A phenylalanine, set among the charged side chains of a helix, marks the site that a nanobody faces on a PIN domain-containing protein from Gammaproteobacteria. Every structure and binding effect described here is computed, not measured.

Target: MILVDTAIWVNHLHQRNEELSALLDNDAILIHPFVIGELACGSLRHRRRVLTGLHEIPSIDMVSNRGVMDFIERNALFSVGIGWIDAHLLAATARTEGCQLWTRDKRLQFQAERLNISHSCVYA

Starting nanobody: QVQLQESGGGLVQAGGSLRLSCAASGNISSIDDMGWYRQAPGKEREFVAGITLVGTGYADSVKGRFTISRDNAKNTVYLQMNSLKPEDTAVYYCAAVDSKRDDRYWGQGTQVTVSS

Predicted complex (target, then binder):
């Protein structure tokens, strides 16, 4: 299973991403409620249809705010250039067996790699 | 710009050890995270080990055999590779990630060859 960050969703909604489309067709995608929330704060073409479609994707189990605070400390995720929502994505991915995080943010990707939960991608 | 220079690669027998070094220079004031990646012939580049200001992490295939360390005074990261296997044969790349910008920098790579 693959959890996809907000930026990949934004780009896909603007211009179809072939890998993401294939993974969706194979039921290999989970979505985080905070990713839906971030997308909802943006400018969405066909807003009602898009949000309805996002809610049909299986949701990853969230880690509580207290659980994410503990996850940050245990895994040294402070001072590494990632935000609160990023930490939630990492925590939810790490808690979900067989799940990997797909991101193009190089700082978030590095943390996912060292935690062994990164979806493989071509390095530049 | 940031420049990364790897050294310490070479030929070693299975069961042997090597120590890789990566020296960072240039505009390095916000370079806090560094790591090692490797690429075997015909395979994708893969993560090996990473170090932050306060933590480390390793790929499962190298845990217990490889150790990443840092000398902040020299802006240098090391990879101590013990109990080497033929499967560890690859070009090893140093990478650096800027904690304040979305930038990643790569070295040119150093060849590690493990003979059986």
């Amino acid at each position: 299973m693959i959890l996809v960050d907000t930026a990949i969703w934004v780009n896909h909604l603007h211009q179809r991403n072939e890998e993401l489309s294939a993974l969706l067709d194979n039921d290999a995608i989970l979505i985080h409620p905070f990713v839906i929330g971030e997308l909802a704060c943006g400018s969405l073409r066909h807003r009602r249809r898009v949000l309805t479609g996002l809610h049909e994707i299986p949701s990853i189990d969230m880690v509580s705010n207290r659980g994410v605070m503990d996850f940050i400390e245990r895994n040294a995720l402070f001072s590494v250039g990632i935000g609160w929502i990023d930490a939630h994505l990492l925590a939810a991915t790490a808690r979900t067996e067989g799940c990997q995080l797909w991101t193009r943010d190089k700082r978030l990707q590095f943390q996912a790699e060292r935690l062994n939960i990164s979806h493989s991608c071509v390095y530049a | 710009q940031v420049q990364l220079q790897e050294s310490g690669g070479g030929l070693v027998q299975a069961g042997g050890s090597l120590r890789l070094s990566c020296a960072a220079s240039g505009n390095i004031s916000s370079i806090d995270d560094m790591g090692w990646y490797r690429q075997a012939p015909g395979k994708e580049r893969e993560f090996v080990a990473g170090i932050t200001l306060v933590g480390t992490g390793y790929a499962d295939s190298v845990k217990g055999r490889f150790t990443i360390s840092r000398d902040n005074a020299k802006n240098t990261v090391y990879l101590q590779m013990n109990s080497l296997k033929p499967e560890d044969t690859a070009v090893y790349y140093c990478a650096a990630v800027d904690s304040k910008r979305d930038d990643r920098y790569w070295g040119q790579g150093t060849q590690v060859t493990v003979s059986s």

Numbering runs sequentially along each chain, following no antibody scheme. That phenylalanine is target Phe110. Mutations are always in the binder, and each variant is compared with the template, the best design so far.

## Variant 1

Does Arg101→Asn + Asp102→Phe improve complementarity with the target? No, predicted binding worsens. In CDR3, Arg101 grazes target Arg107, while Asp102 hydrogen-bonds to the backbone of target Lys106. A phenylalanine side chain cannot make that bond, but the variant has no reliable pose, and either mutation could be responsible.

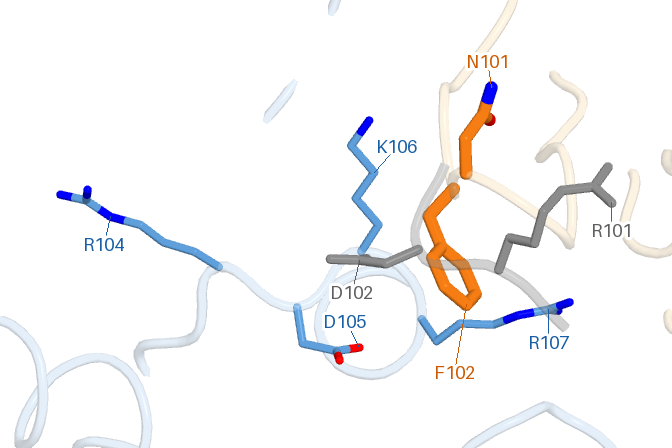
Arg101→Asn + Asp102→Phe, with old side chains gray, new ones orange, and target Arg104, Asp105, Lys106 and Arg107 blue. Dashes in these pictures mark polar contacts in a single prediction; the text counts only contacts that most of the models share.

## Variant 2

Should Asp33→Val + Ile51→Phe be considered a gain-of-binding variant? No, it is predicted to lose binding, and its placement is uncertain. Asp33 in CDR1 rests against target Phe110 and hydrogen-bonds to Gln111; Ile51 in CDR2 only brushes Phe110. Valine's lack of a polar group may matter, as may phenylalanine's bulk.

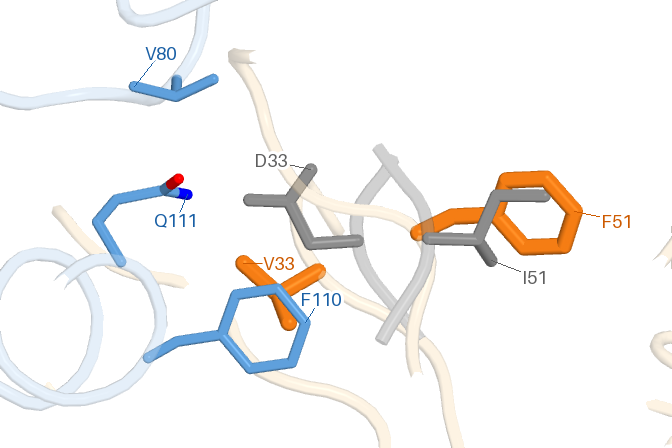
Asp33→Val + Ile51→Phe, overlaid on the template's pose beside target Val80, Phe110 and Gln111.

## Variant 3

Would Ala59→Val + Asp102→Tyr strengthen the binder's grip? No, the modelled grip weakens, with no dependable pose. Ala59 in CDR2 hardly reaches target Asn116. An aromatic ring again replaces Asp102, suggesting a poor fit against the target's Lys106 backbone, though that mutation is not isolated.

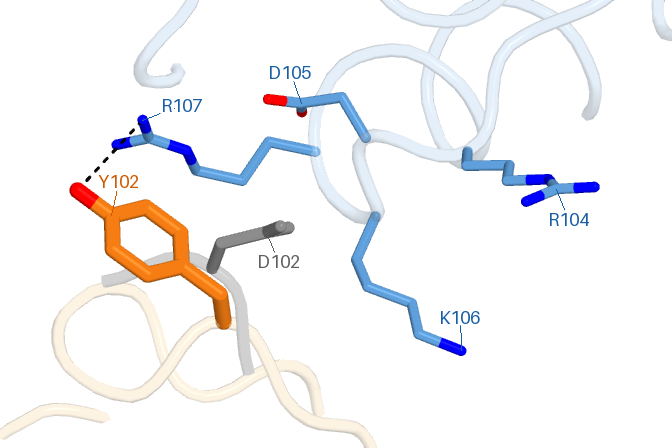
Asp102→Tyr beside target Arg104, Asp105, Lys106 and Arg107.

## Variant 4

Is Gly50→Glu + Gly57→Ala going to bind worse? No, about equally in the prediction, and the template stays. These CDR2 glycines lightly touch target Phe110 and Arg114, respectively. The variant sits differently: Glu50 forms a salt bridge with target Arg49, and Ala57 finds no lasting partner. Similar outcomes can hide different interfaces.

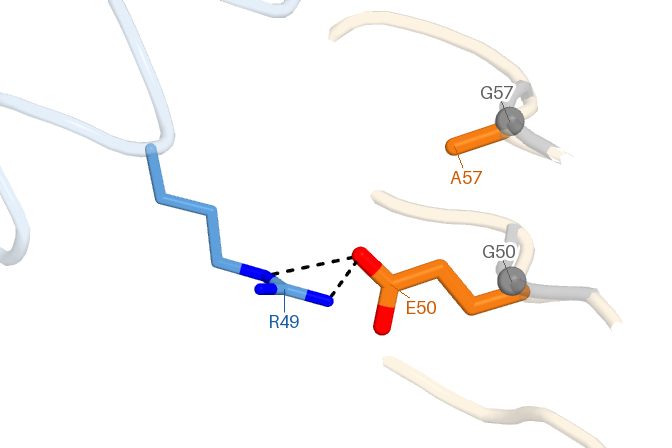
Gly50→Glu + Gly57→Ala with target Arg49, the old binder overlaid on the new pose.

## Variant 5

Does Asp32→Asn + Arg104→Tyr reduce affinity? No, predicted affinity rises greatly, and this becomes the template. In CDR1, Asp32 has no steady contact, whereas Asn32 hydrogen-bonds to the backbone of target Ser79. In CDR3, tyrosine gives up arginine's hydrogen bonds to target Lys106 and Gln109 and trades its Glu113 salt bridge for a hydrogen bond. It still lies against Lys106 and Tyr123, and adds Phe110.

Binder Asp102 also gains a salt bridge to target Arg107 and a hydrogen bond to its backbone. Aromatic packing plausibly suits this patch, but neither mutation earns sole credit.

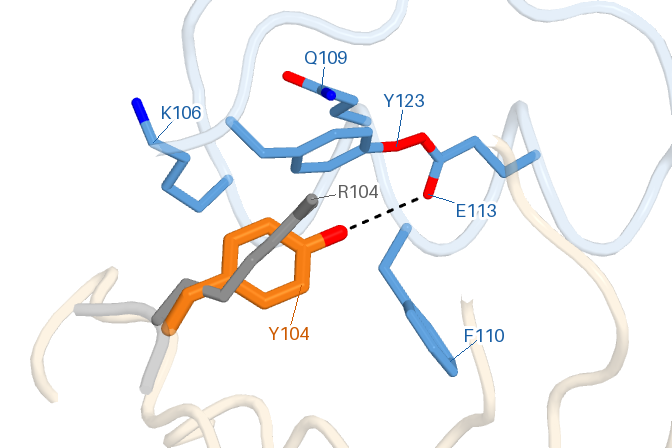
Arg104→Tyr among target Lys106, Gln109, Phe110, Glu113 and Tyr123.

## Variant 6

How does Gly55→Lys + Asp102→Asn affect binding strength? Computed strength is about the same, so neither is kept. Where glycine makes little contact, Lys55 in CDR2 meets target Asn75 and Ala76 and hydrogen-bonds to the Arg74 backbone, but binder Val54 leaves Ala76 and Phe78. Asn102 keeps the backbone bonds, shedding both the salt bridge to target Arg107 and the like charge beside Asp105. Gains and losses may cancel.

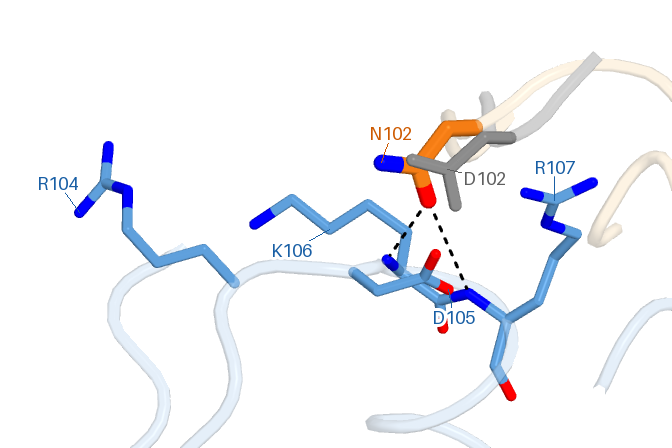
Asp102→Asn beside target Arg104, Asp105, Lys106 and Arg107.

## Variant 7

Does Asn32→Arg + Gly55→Ala improve the fit at the interface? No, predicted binding is essentially unchanged, and the template stands. Arg32 lacks the bond to target Ser79, Ala55 merely skims target Asn75, Ala76 and Arg114, and binder Trp106 loses its packing against target Tyr123. The contacts leave unexplained why these losses cost so little.

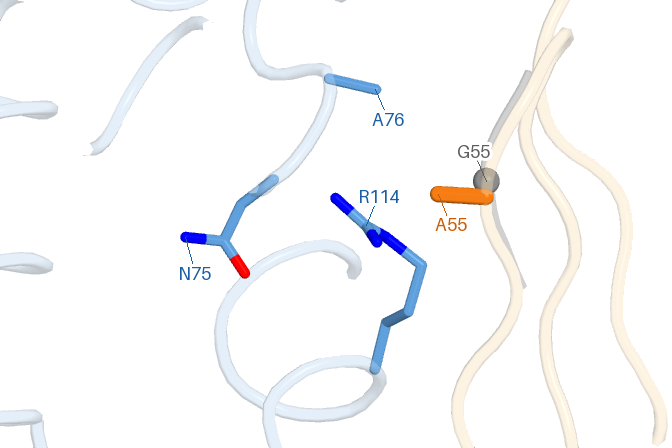
Gly55→Ala near target Asn75, Ala76 and Arg114.

## Variant 8

Does Asp98→Tyr + Lys100→Tyr count as a gain of binding? No, the predicted loss is large. Both CDR3 positions only graze target Arg107, before and after, yet binder Asp102 loses its salt bridge and hydrogen bond to that residue. The rings may disturb the loop's shape.

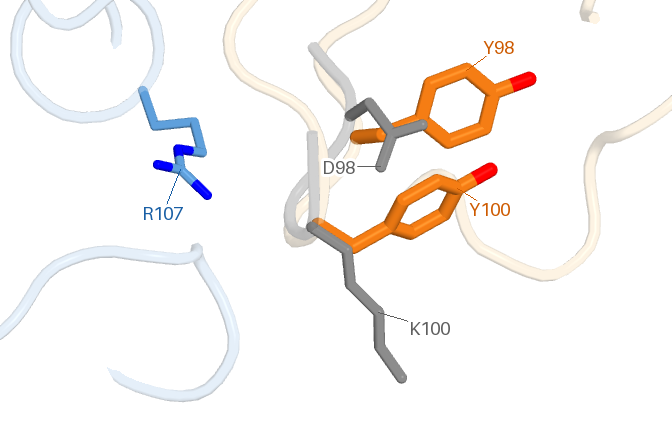
Asp98→Tyr + Lys100→Tyr near target Arg107.

## Variant 9

Would Asp33→Glu + Tyr58→Met tighten the hold on the target? No, the modelled hold is far weaker, and no clear pose emerges. Asp33 nestles against target Val80 and Phe110 while bonding to Gln111; Tyr58 in CDR2 bonds through its backbone to target Asn116. Glutamate keeps the charge but may be too long, although methionine could also contribute.

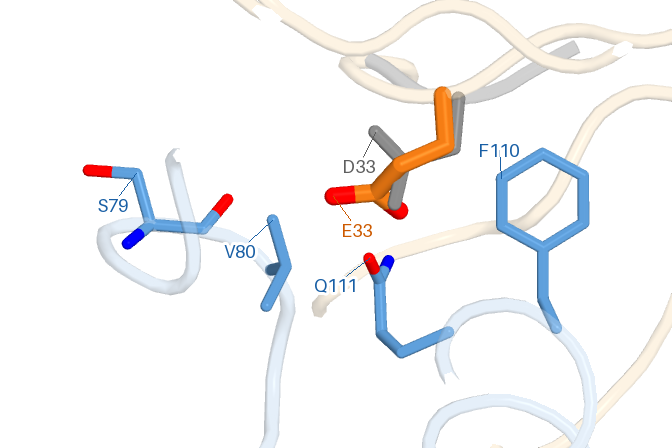
Asp33→Glu beside target Ser79, Val80, Phe110 and Gln111.

## Variant 10

Will Gly50→Thr + Gly55→Arg bind the target worse? Yes, far worse by prediction, with no trustworthy placement. Gly50 lies at the edge of target Phe110 and Arg114, and Gly55 near Ala76 and Arg114. Since earlier variants tolerate lysine and alanine at position 55, crowding at position 50 seems the likelier cause.

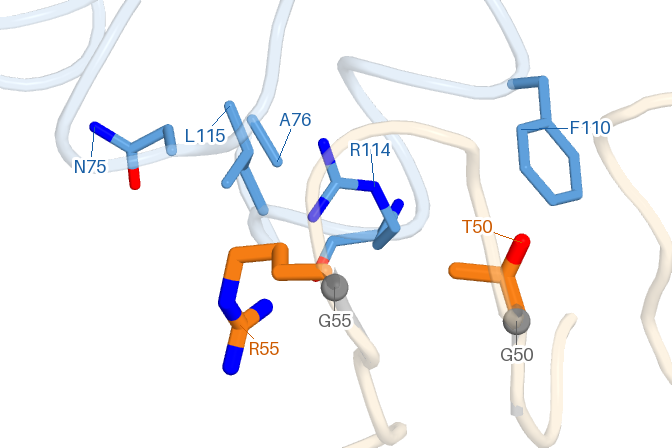
Gly50→Thr + Gly55→Arg, overlaid on the template's pose near target Asn75, Ala76, Phe110 and Arg114.

## Variant 11

Does Leu53→Asn + Gly55→Lys lower affinity? No, computed affinity increases, and both mutations carry forward. Leu53 in CDR2 only brushes target Ser79, whereas Asn53 hydrogen-bonds to the Ala76 backbone. Lys55 again lies along target Asn75 and Ala76. Binder Thr52 gains packing against Ala76 and hydrogen bonds to target Gln111 and Arg114.

These additions apparently outweigh binder Val54's lost packing and Asp102's lost bond to the target's Arg107 backbone. Lys55 also appears in a neutral variant, so it may not suffice alone.

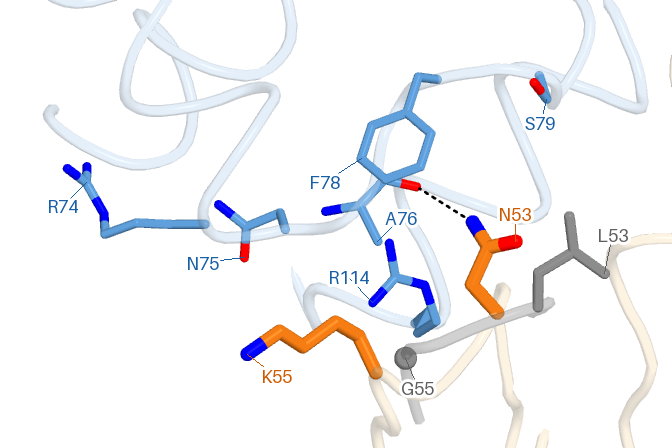
Leu53→Asn + Gly55→Lys beside target Asn75, Ala76, Phe78, Ser79 and Arg114.

## Variant 12

What does Lys100→Tyr + Asp102→His do to binding strength? Predicted strength falls sharply, leaving the pose unresolved. Lys100 scarcely meets target Arg107, while Asp102 sits against target Asp105 and Lys106, bonding to the latter's backbone. A ring at position 102 again accompanies a loss, but so does Tyr100.

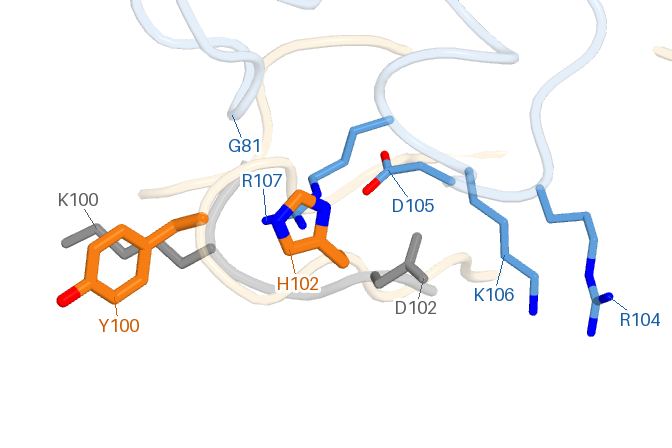
Lys100→Tyr + Asp102→His, overlaid on the template's pose near target Asp105, Lys106 and Arg107.

## Variant 13

Does Asp33→Ser make the interface more complementary? Yes, predicted binding improves, and this becomes the template. Serine gives up packing against target Val80 but keeps the Phe110 contact and Gln111 hydrogen bond. Framework Tyr37 now also presses against Phe110. A smaller, neutral side chain probably costs less to bury while supplying the same bond.

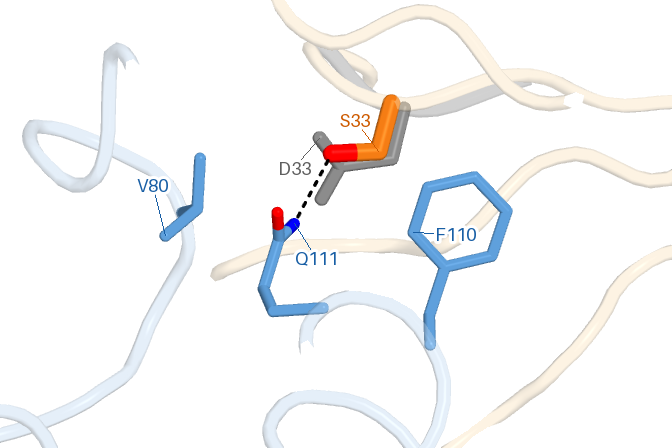
Asp33→Ser beside target Val80, Phe110 and Gln111.

## Variant 14

Is Asn53→Arg a gain-of-binding variant? No, it is predicted to lose binding heavily and cannot be placed reliably. In this template Asn53 only lightly touches target Ala76 and Phe78, so its contacts explain little. Arginine may be too bulky, or unwelcome on an already basic surface.

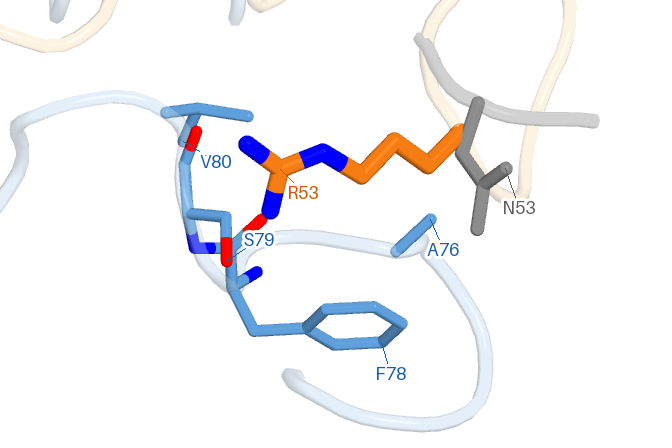
Asn53→Arg, overlaid on the template's pose near target Ala76, Phe78, Ser79 and Val80.

## Variant 15

Would Asp103→Phe + Tyr104→Gln strengthen the grip? No, the expected grip is much weaker and the pose doubtful. Asp103 in CDR3 just reaches target Lys106, while Tyr104 lies against Lys106 and Phe110. Losing that aromatic face is a plausible cause, though the new phenylalanine may also unsettle the loop.

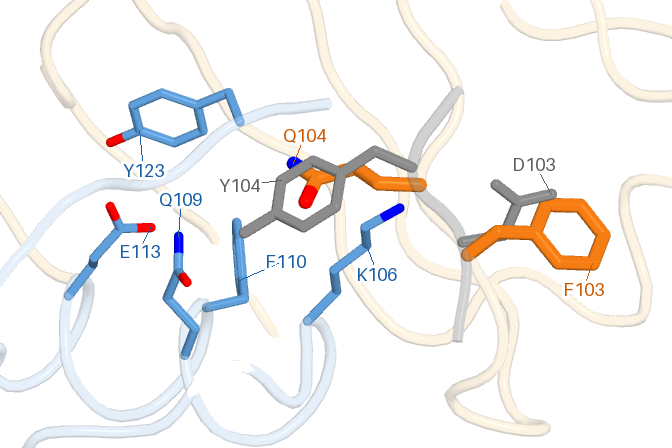
Asp103→Phe + Tyr104→Gln, overlaid on the template's pose near target Lys106, Phe110, Glu113 and Tyr123.

## Variant 16

Is Tyr58→Gln + Lys100→Glu going to bind worse? Yes, it is predicted to. Position 58 still grazes target Arg114 but no longer Asn116, and Glu100 forms no salt bridge with nearby target Arg107. Binder Tyr37 loses its packing against target Phe110, which may account for the decline.

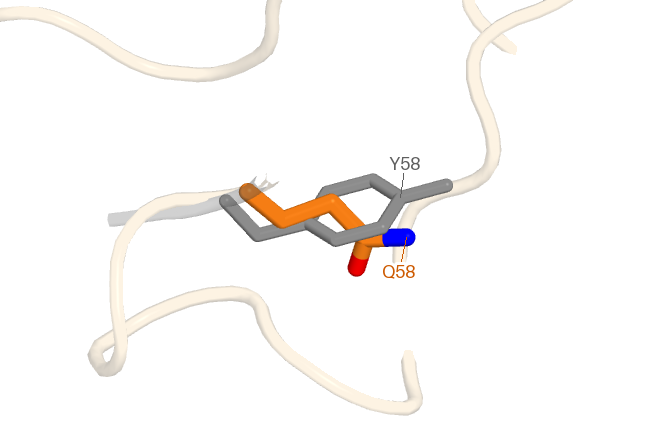
Tyr58→Gln, with no target residue close enough to draw.

## Variant 17

Does Arg101→Phe reduce affinity? Yes, predicted affinity drops steeply, without a convincing pose. Arg101's faint contact with target Arg107 does not explain this. Asparagine here also accompanies a loss, so arginine may support the conformation of CDR3.

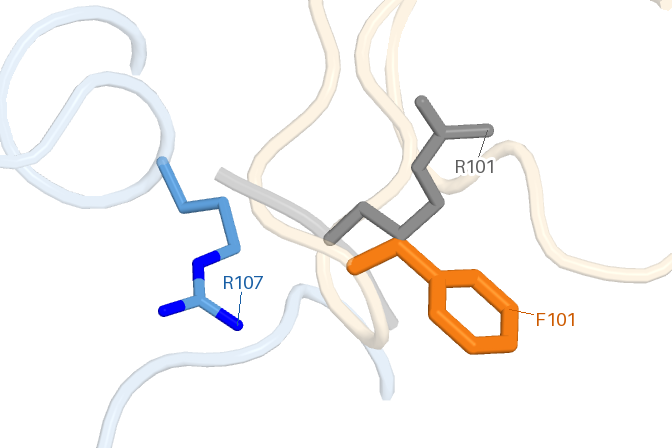
Arg101→Phe, overlaid on the template's pose near target Arg107.

## What the predictions favor

The best design is variant 13, carrying Asp32→Asn + Asp33→Ser + Leu53→Asn + Gly55→Lys + Arg104→Tyr. Its interface is confidently modelled, and it is predicted to bind far better than the starting nanobody.

Final nanobody: QVQLQESGGGLVQAGGSLRLSCAASGNISSINSMGWYRQAPGKEREFVAGITNVKTGYADSVKGRFTISRDNAKNTVYLQMNSLKPEDTAVYYCAAVDSKRDDYYWGQGTQVTVSS

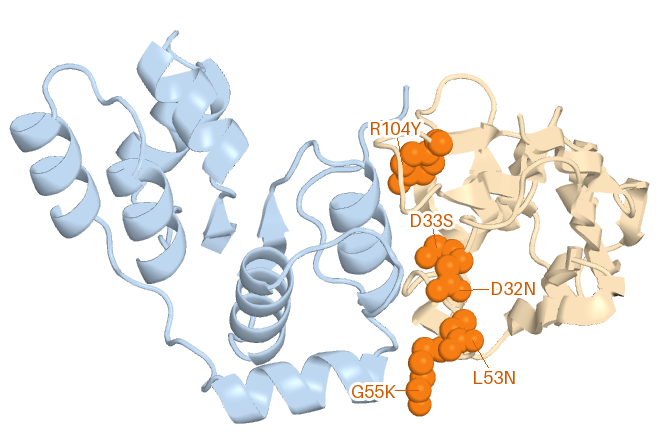
The final complex, with the target pale blue, the binder pale orange and the mutated side chains as orange spheres.

The predictions favor surrounding target Phe110 with aromatic binder residues at 37 and 104, valine at 97, and a small polar residue at 33 that bonds to target Gln111. Framework Tyr37, Arg45, Phe47 and Trp106 together cover target Glu113, Arg114 and Tyr123.

Around this core, short polar side chains supply hydrogen bonds: binder Asn32 and Asp102 to the target backbone at Ser79 and Lys106, and binder Thr52 to Gln111 and Arg114. Binder Asn53 and Lys55 are favored as a pair beside target Ala76.

The predictions argue against arginine at binder position 53 and phenylalanine at 101. Less certainly, because the mutations come in pairs, they discourage rings at 98, 100 and 102, valine or glutamate at 33, enlarging Gly50, and removing the ring at 104.